# Designing a minibinder against a Lachnospiraceae Spo0A C-terminal domain

The target is a Lachnospiraceae protein containing the C-terminal domain of the sporulation initiation factor Spo0A. Its site is a mostly helical surface with a loop alongside, and a 90-residue minibinder meets it with helices 2 and 3.

Target sequence: MHKYQSYERELKKILIHMGITPNYRGYDYIVLAIQLSFENPARLQYVTKELYPVIGKKYRTDWRAVEHSIRVTILRSWESDPTRFEKFLGMRNKEKPSAGKFLAALYAYLLIEFEEEAI

Starting binder sequence: MKEIKKIIKLLKEALKIAERMIEAAKDSKEAVEFTIAYDTFKDMLSYYKEEEKDGDDDGDPPILKKAKKFLEKMVKRLKKMLKKLKKKNK

Predicted complex (target, then binder):
Amino acid sequence: MHKYQSYERELKKILIHMGITPNYRGYDYIVLAIQLSFENPARLQYVTKELYPVIGKKYRTDWRAVEHSIRVTILRSWESDPTRFEKFLGMRNKEKPSAGKFLAALYAYLLIEFEEEAI
Amino acid sequence: MKEIKKIIKLLKEALKIAERMIEAAKDSKEAVEFTIAYDTFKDMLSYYKEEEKDGDDDGDPPILKKAKKFLEKMVKRLKKMLKKLKKKNK
């Protein structure tokens, strides 16, 4: 069984808890972004070159639209209840996290939460 | 204010463990995975250090206790990961 498939249920639970539901385009992009990051975590270090374009190709859109959709999705979650980010990111932000920072924090949490499967 | 200090201590511990995991990584993929975790904890630490400076906090809100418990869990898991990594490398 593939490692990131084990975490996928928890990822979707986190997203729903944050008010990020499947009816938002950003939901699909975030799920795929995390999948691609478990395949190659270097993608999280080069999101505009190595991550968003791959997502854009699959959804037949450009990488800027992918980033925008993720940013809007994060903004909606943050505006409704910024404290949701404290559990996930370990902090209450005075400003919304960037799309890249959000994805990296999600990835780090899942990597650690599923430590038996990651190593 | 008390909870923030405990959170900062936990984040410093998480950073030390993640750094050791980067050093013990067998390949570039593992090193990058652990570096992403390290950078996330570094960002969290920066945030809470700023909150400590701002904070003449008249109490520890319940959300900070939740954040502390979250980080205690993460540090515990990081310790397990480091032990496994050292066993595989020896």

All structures and binding outcomes here come from computation, not measurement. Substitutions are always in the binder, and each round is built on and compared with the current lead, initially the starting binder.

## The faces of helices 2 and 3

Round 1 tries A37G+Y48M+A67G+K73L, and predicted binding is much weaker. In the lead, binder Y48 hydrogen-bonds to target E86, A67 rests against that same glutamate, and A37 grazes target A108 and I112. Binder K73 forms a salt bridge with target E113. The variant cannot be placed reliably, so its contacts are unknown. Two new glycines could loosen the helices, and neither methionine nor leucine can replace the polar bonds.

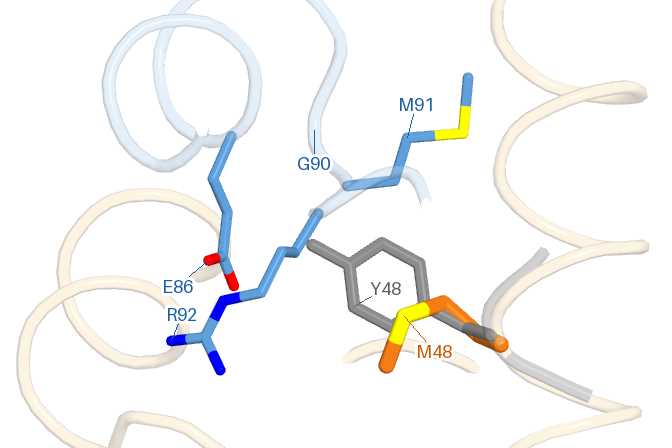
Y48M, overlaid on the lead's pose near target E86, G90, M91 and R92, with the old side chain gray, the new one orange and target residues blue. Each close-up shows one of several predicted models, with close polar atoms joined by dashes; the description keeps to bonds found in a majority of the models.

Round 2 brings I36K+M44Y+K73E+K88A, which underperforms by a wide margin in silico. Binder I36 normally nestles among target P41, L44, A104 and Y107, while M44 lies against target G90 and K88 against target I119. No dependable complex emerges. Plausible causes include burying a lysine in that hydrophobic patch and putting a glutamate opposite target E113, but neither is isolated.

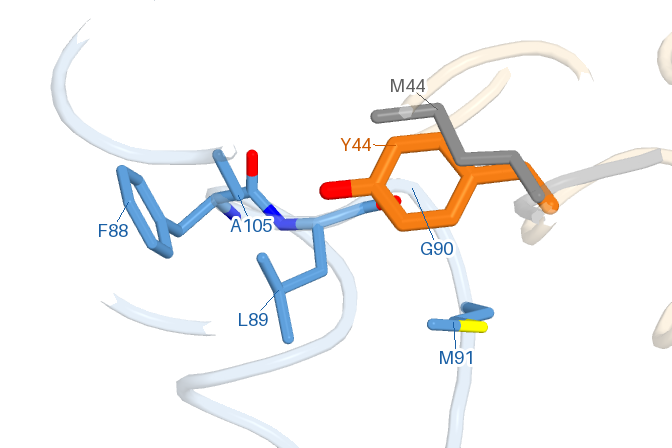
M44Y, overlaid on the lead's pose near target F88, L89, G90 and M91.

Round 3 makes Y48E alone, and predicted affinity falls sharply. The glutamate trades the hydrogen bond to target E86 for a salt bridge with target R92. Elsewhere, binder I63 leaves target T83, A67 leaves target E86, and R77 loses its bond to the backbone of target E113. The aromatic ring may support helix 3 in a way that a new charge pair cannot.

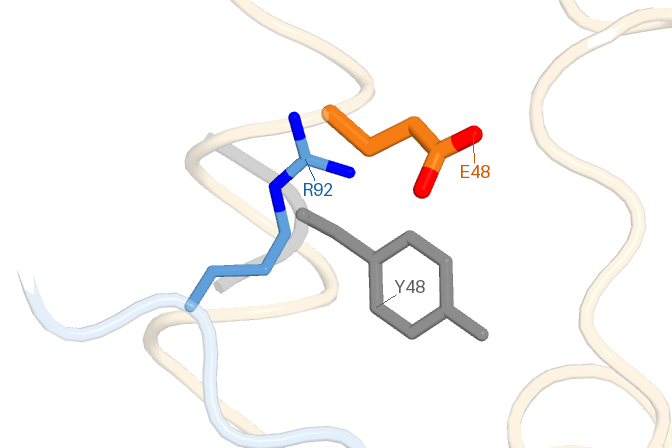
Y48E and target R92, with the old binder overlaid on the new pose.

With E33W+F70Q+K73N+K84H, round 4 is predicted to bind far worse. In the lead, binder E33 touches target P41 and L111, and F70 touches target Y109. Binder K73 and K84 pair with target E113 and E115. The variant's placement is too uncertain to interpret, though crowding by tryptophan, a polar group replacing the phenyl ring and the loss of both lysines could all contribute.

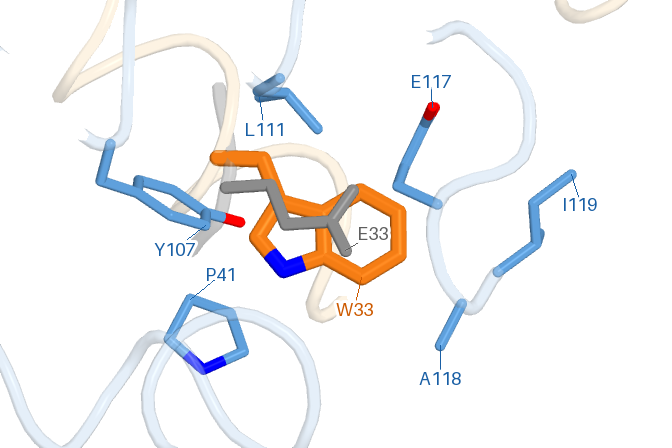
E33W near target P41, Y107, L111 and I119.

## Around target E86, P41 and E113

Round 5 tests I63R, and predicted binding is essentially unchanged. Isoleucine lies against target T83 and E86. Arginine gives up T83 and forms a salt bridge with E86, but also approaches the positive charge of target R92. Attraction and repulsion may cancel, and the lead keeps I63.

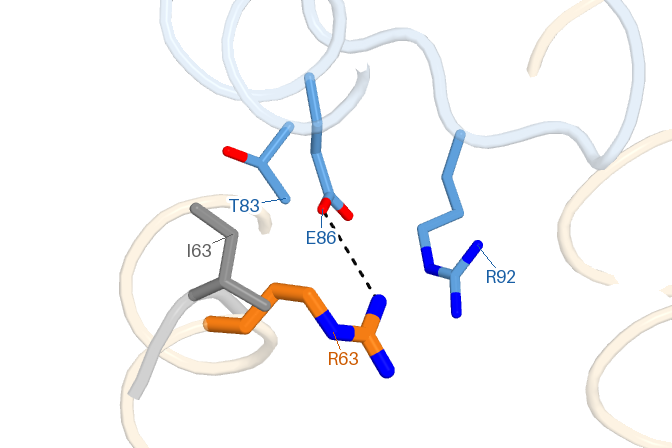
I63R near target T83, E86 and R92.

In round 6, E33A outperforms the lead in silico. Alanine keeps the contacts with target P41 and L111 and adds target Y107. Nearby, binder K29 gains a hydrogen bond to the backbone of target E39, and V32 reaches target A42, although binder Y48 loses its bond to target E86 and A67 its contact there. A small, uncharged side chain probably lets helix 2 settle against this hydrophobic patch. This design becomes the current lead.

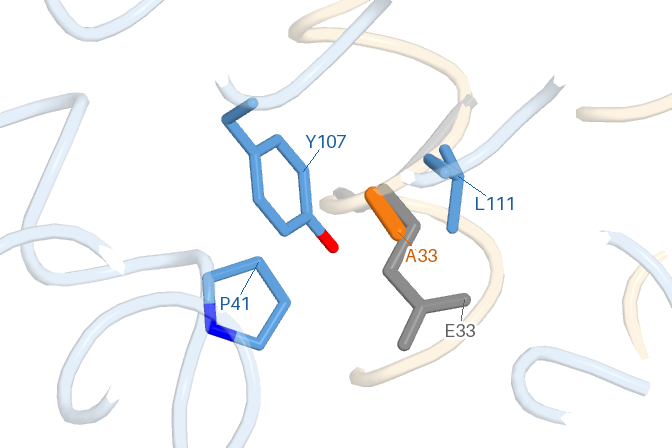
E33A near target P41, Y107 and L111.

Round 7 swaps in K73R, with no real shift in predicted affinity. Both side chains form a salt bridge with target E113, so either positive residue seems to serve. K73 stays.

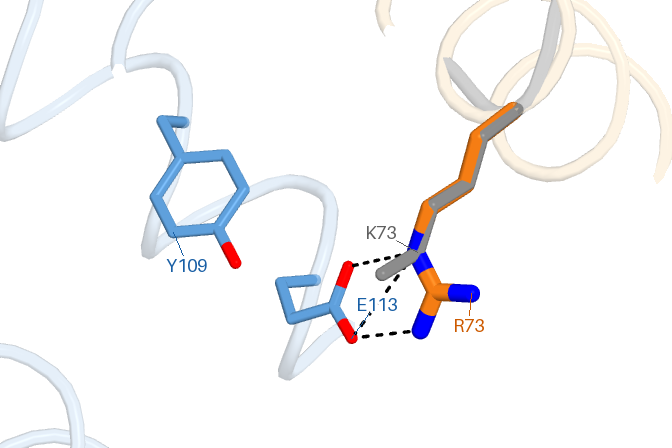
K73R near target Y109 and E113.

## Helix 3 and the target's C-terminal end

Round 8 combines F34L+F70Y+L78V+L85Y, and predicted binding is weaker. Positions 34 and 85 lose their hold on target I119, already faint for 85, and the shorter V78 no longer reaches target I112. In this lead, binder F70 touches target F88, L89, G90 and Y109. Tyrosine keeps the latter two and adds I112. Thinner hydrophobic packing may explain the drop, which a new salt bridge from binder D60 to target R92 does not offset.

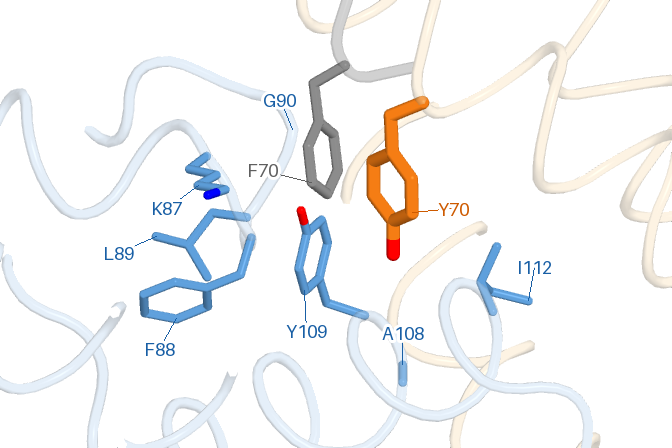
F70Y near target F88, L89, G90, Y109 and I112.

For E30R+K73E+R77Y+M81I in round 9, predicted affinity drops steeply. Binder E30 only brushes the target's tail, but R77 hydrogen-bonds to the backbone of target I112 and E113, and M81 covers target I112, E115 and I119. The variant has no trustworthy binding mode. Removing two positive charges and adding a negative one beside this acidic stretch is a likely liability.

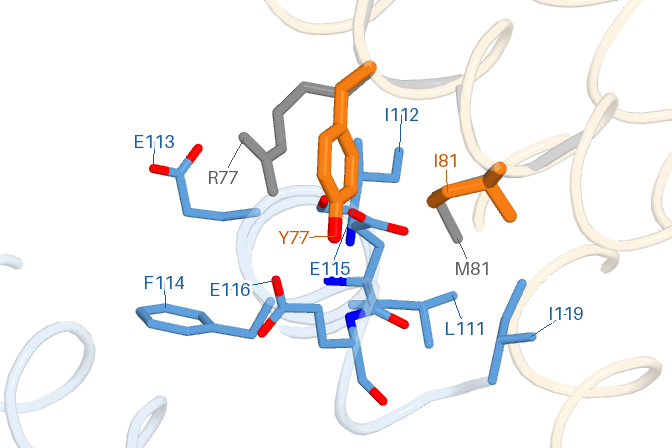
R77Y and M81I, overlaid on the lead's pose near target I112, E113, E115 and I119.

Round 10 introduces K80G, which performs about as well as the lead in silico. The lysine only skims target E115, and glycine makes no lasting contact, so there seems to be little to lose. The lead retains K80.

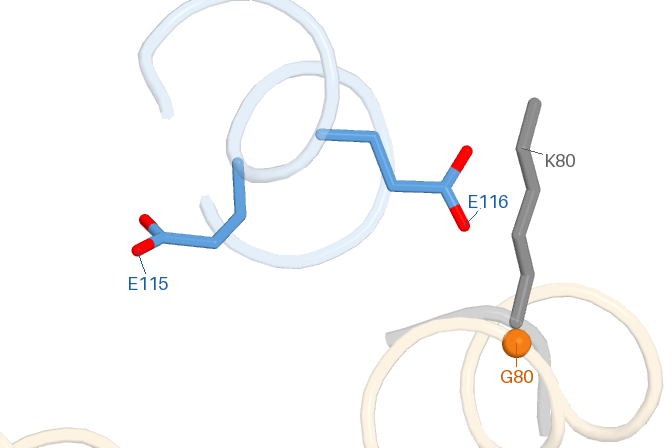
K80G near target E115 and E116.

## Along helix 2

M44E, in round 11, is predicted to bind worse. Methionine lies against target G90, whereas glutamate touches target M91 and hydrogen-bonds to the backbone of target R92. Binder F70 also loses target F88, and M81 loses target I119. The new bond may not repay the cost of shielding a charge from water where a flexible, nonpolar side chain fits.

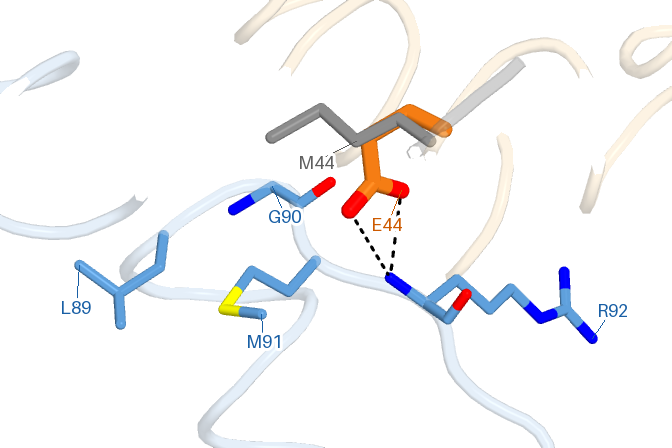
M44E near target L89, G90, M91 and R92.

Round 12 applies A33V+I36L+A37G+K66A, and predicted binding weakens greatly. In the lead, binder A33 and I36 flank target Y107, with I36 also meeting target L44, Q45 and A104. Binder A37 is just within reach of target A108, and K66 leans on target K87. No credible arrangement is found for the variant. The patch may be sensitive to side-chain shape, or glycine may destabilize the helix.

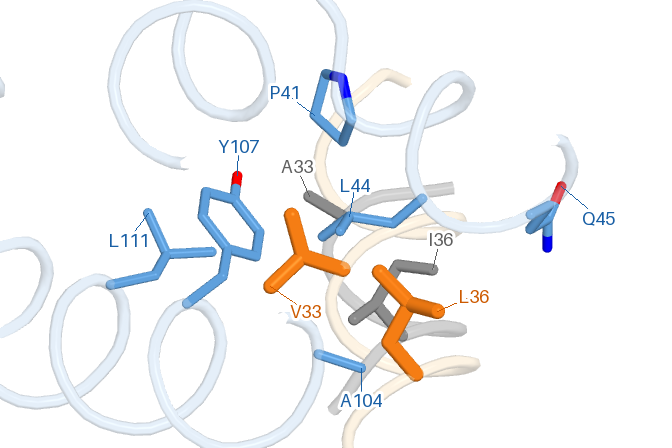
I36L and A33V near target P41, L44, Q45, A104, Y107 and L111.

Round 13 tries T40V, and predicted affinity holds level. Valine, similar in shape to threonine, keeps target A105 and A108 and adds A104, while binder K66 comes near the like-charged target K87. The hydroxyl appears dispensable, but T40 remains in the lead.

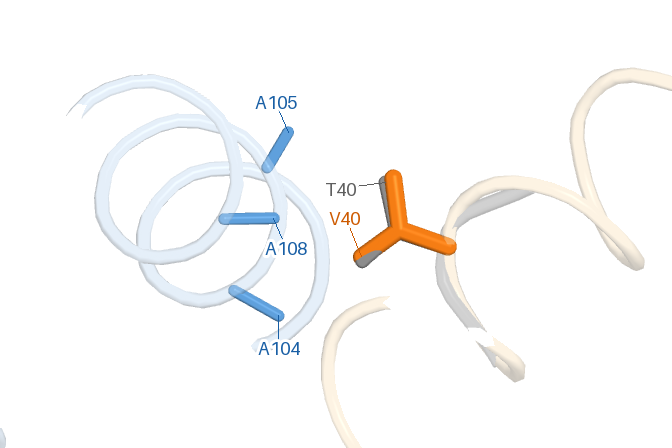
T40V near target A104, A105 and A108.

Round 14 uses E30Y+T40V+Y47L+F70Y and roughly ties the lead in silico. Binder Y30 hydrogen-bonds to target E115, and V40 again adds target A104. Binder Y70 keeps the phenylalanine's contacts and bonds to the backbone of target L89. Against that, L47 holds target R92 but loses N93, and binder K29 loses its bond to target E39. Gains and losses may balance, and nothing is carried forward. Tyrosine at 70 can evidently be accommodated, so round 8 cannot simply be blamed on it.

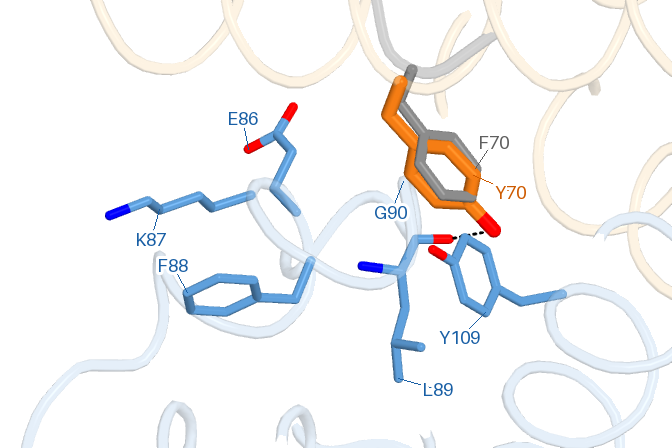
F70Y near target F88, L89, G90 and Y109.

In round 15, K29R+T40P+Y47K+Y48A sends predicted affinity far down. Binder R29 bonds to the backbone of target F38 instead of E39, and P40 loses target A108. Binder K47 keeps only target R92, which A48 scarcely reaches, and A33 slips off target Y107. Proline probably distorts helix 2, and losing both tyrosines leaves less surface against the target loop. Their separate shares are unknown.

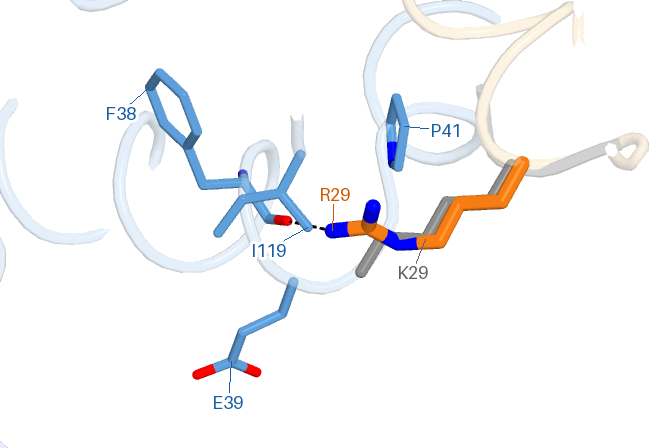
K29R near target F38, E39, P41 and I119.

## Binder position 70 and the target loop

Round 16 tests K29N+A37N+D43V+F70H, which is predicted to bind much worse. The binder adopts a different pose. Its H70 leaves the target's F88–G90 stretch and Y109 to hydrogen-bond with target E115 and the I112 backbone. Position 43 moves from the edge of target K101 to target L44, Q45 and Y107, and N29 loses steady contact altogether. Polar residues at 37 and 70 may disfavor the original fit, though neither is tested alone.

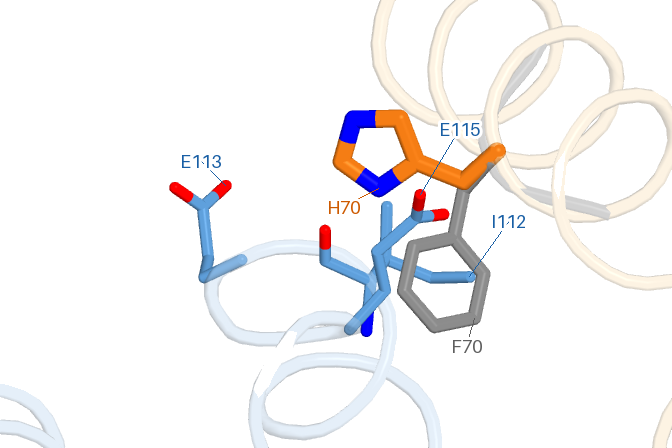
F70H near target I112, E113 and E115, with the old binder overlaid on the new pose.

Round 17 makes D58N+G59S+F70L+R77K, and predicted binding is stronger. Binder S59 gives the previously unengaged loop a hydrogen bond to target R92, while position 58 stays clear of the target. Binder L70 keeps target L89 and Y109 but releases F88 and G90. Binder K77 retains the backbone bond to target E113, drops the one to I112 and adds contact with E115. Binder Y48 and A67 regain target E86, and K80 settles against target E115, though M74 leaves target Y109. The loop bond and smaller side chains may seat helix 3 better, but no single substitution can be credited. All four are kept.

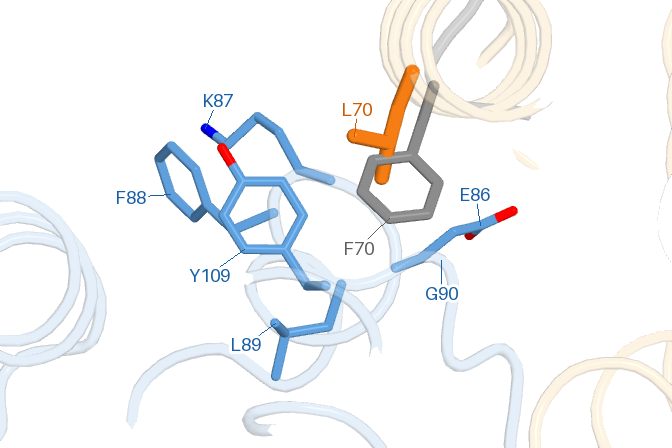
F70L near target F88, L89, G90 and Y109.

## What this target wants from a binder

The best design overall is the starting binder with E33A+D58N+G59S+F70L+R77K. It is predicted to bind far better than the start, and its interface is modelled with confidence.

Final binder sequence: MKEIKKIIKLLKEALKIAERMIEAAKDSKEAVAFTIAYDTFKDMLSYYKEEEKDGDDNSDPPILKKAKKLLEKMVKKLKKMLKKLKKKNK

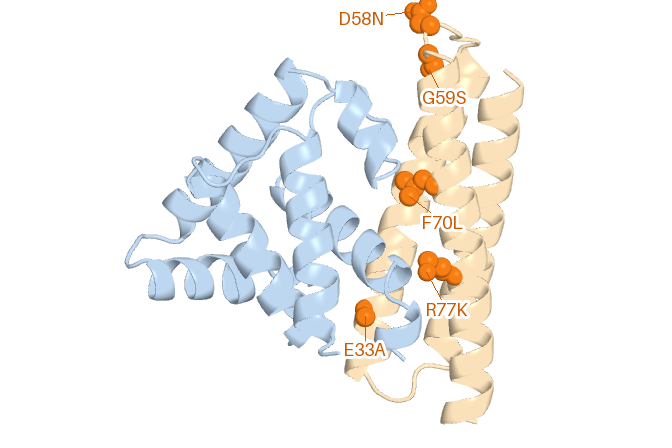
The final complex, with the target pale blue, the binder pale orange and side chains that differ from the start as orange spheres.

On helix 2, the predictions favor a compact nonpolar face against target P41, L44, Y107 and A108: binder V32, a small residue at 33, I36, and threonine or valine at 40. Beside the target's G90–R92 loop, they favor methionine at 44 and tyrosine at 48, with a serine at 59 that can hydrogen-bond to R92.

On helix 3, they favor a hydrophobic residue at 70 against target L89 and Y109, with binder M74, L78 and M81 covering target I112. Lysine or arginine at 73 and 77 suits the acidic edge around target E113 and E115. Binder positions 63 and 80 appear more forgiving.

The predictions argue against glutamate at binder positions 33, 44 and 48, even where it makes a new polar bond. With less certainty, since these changes only appear in combinations, they also discourage glycine or proline in the helical core of the interface, bulk at 33, charge at 36, glutamine or histidine at 70, and loss of the positive charge at 73.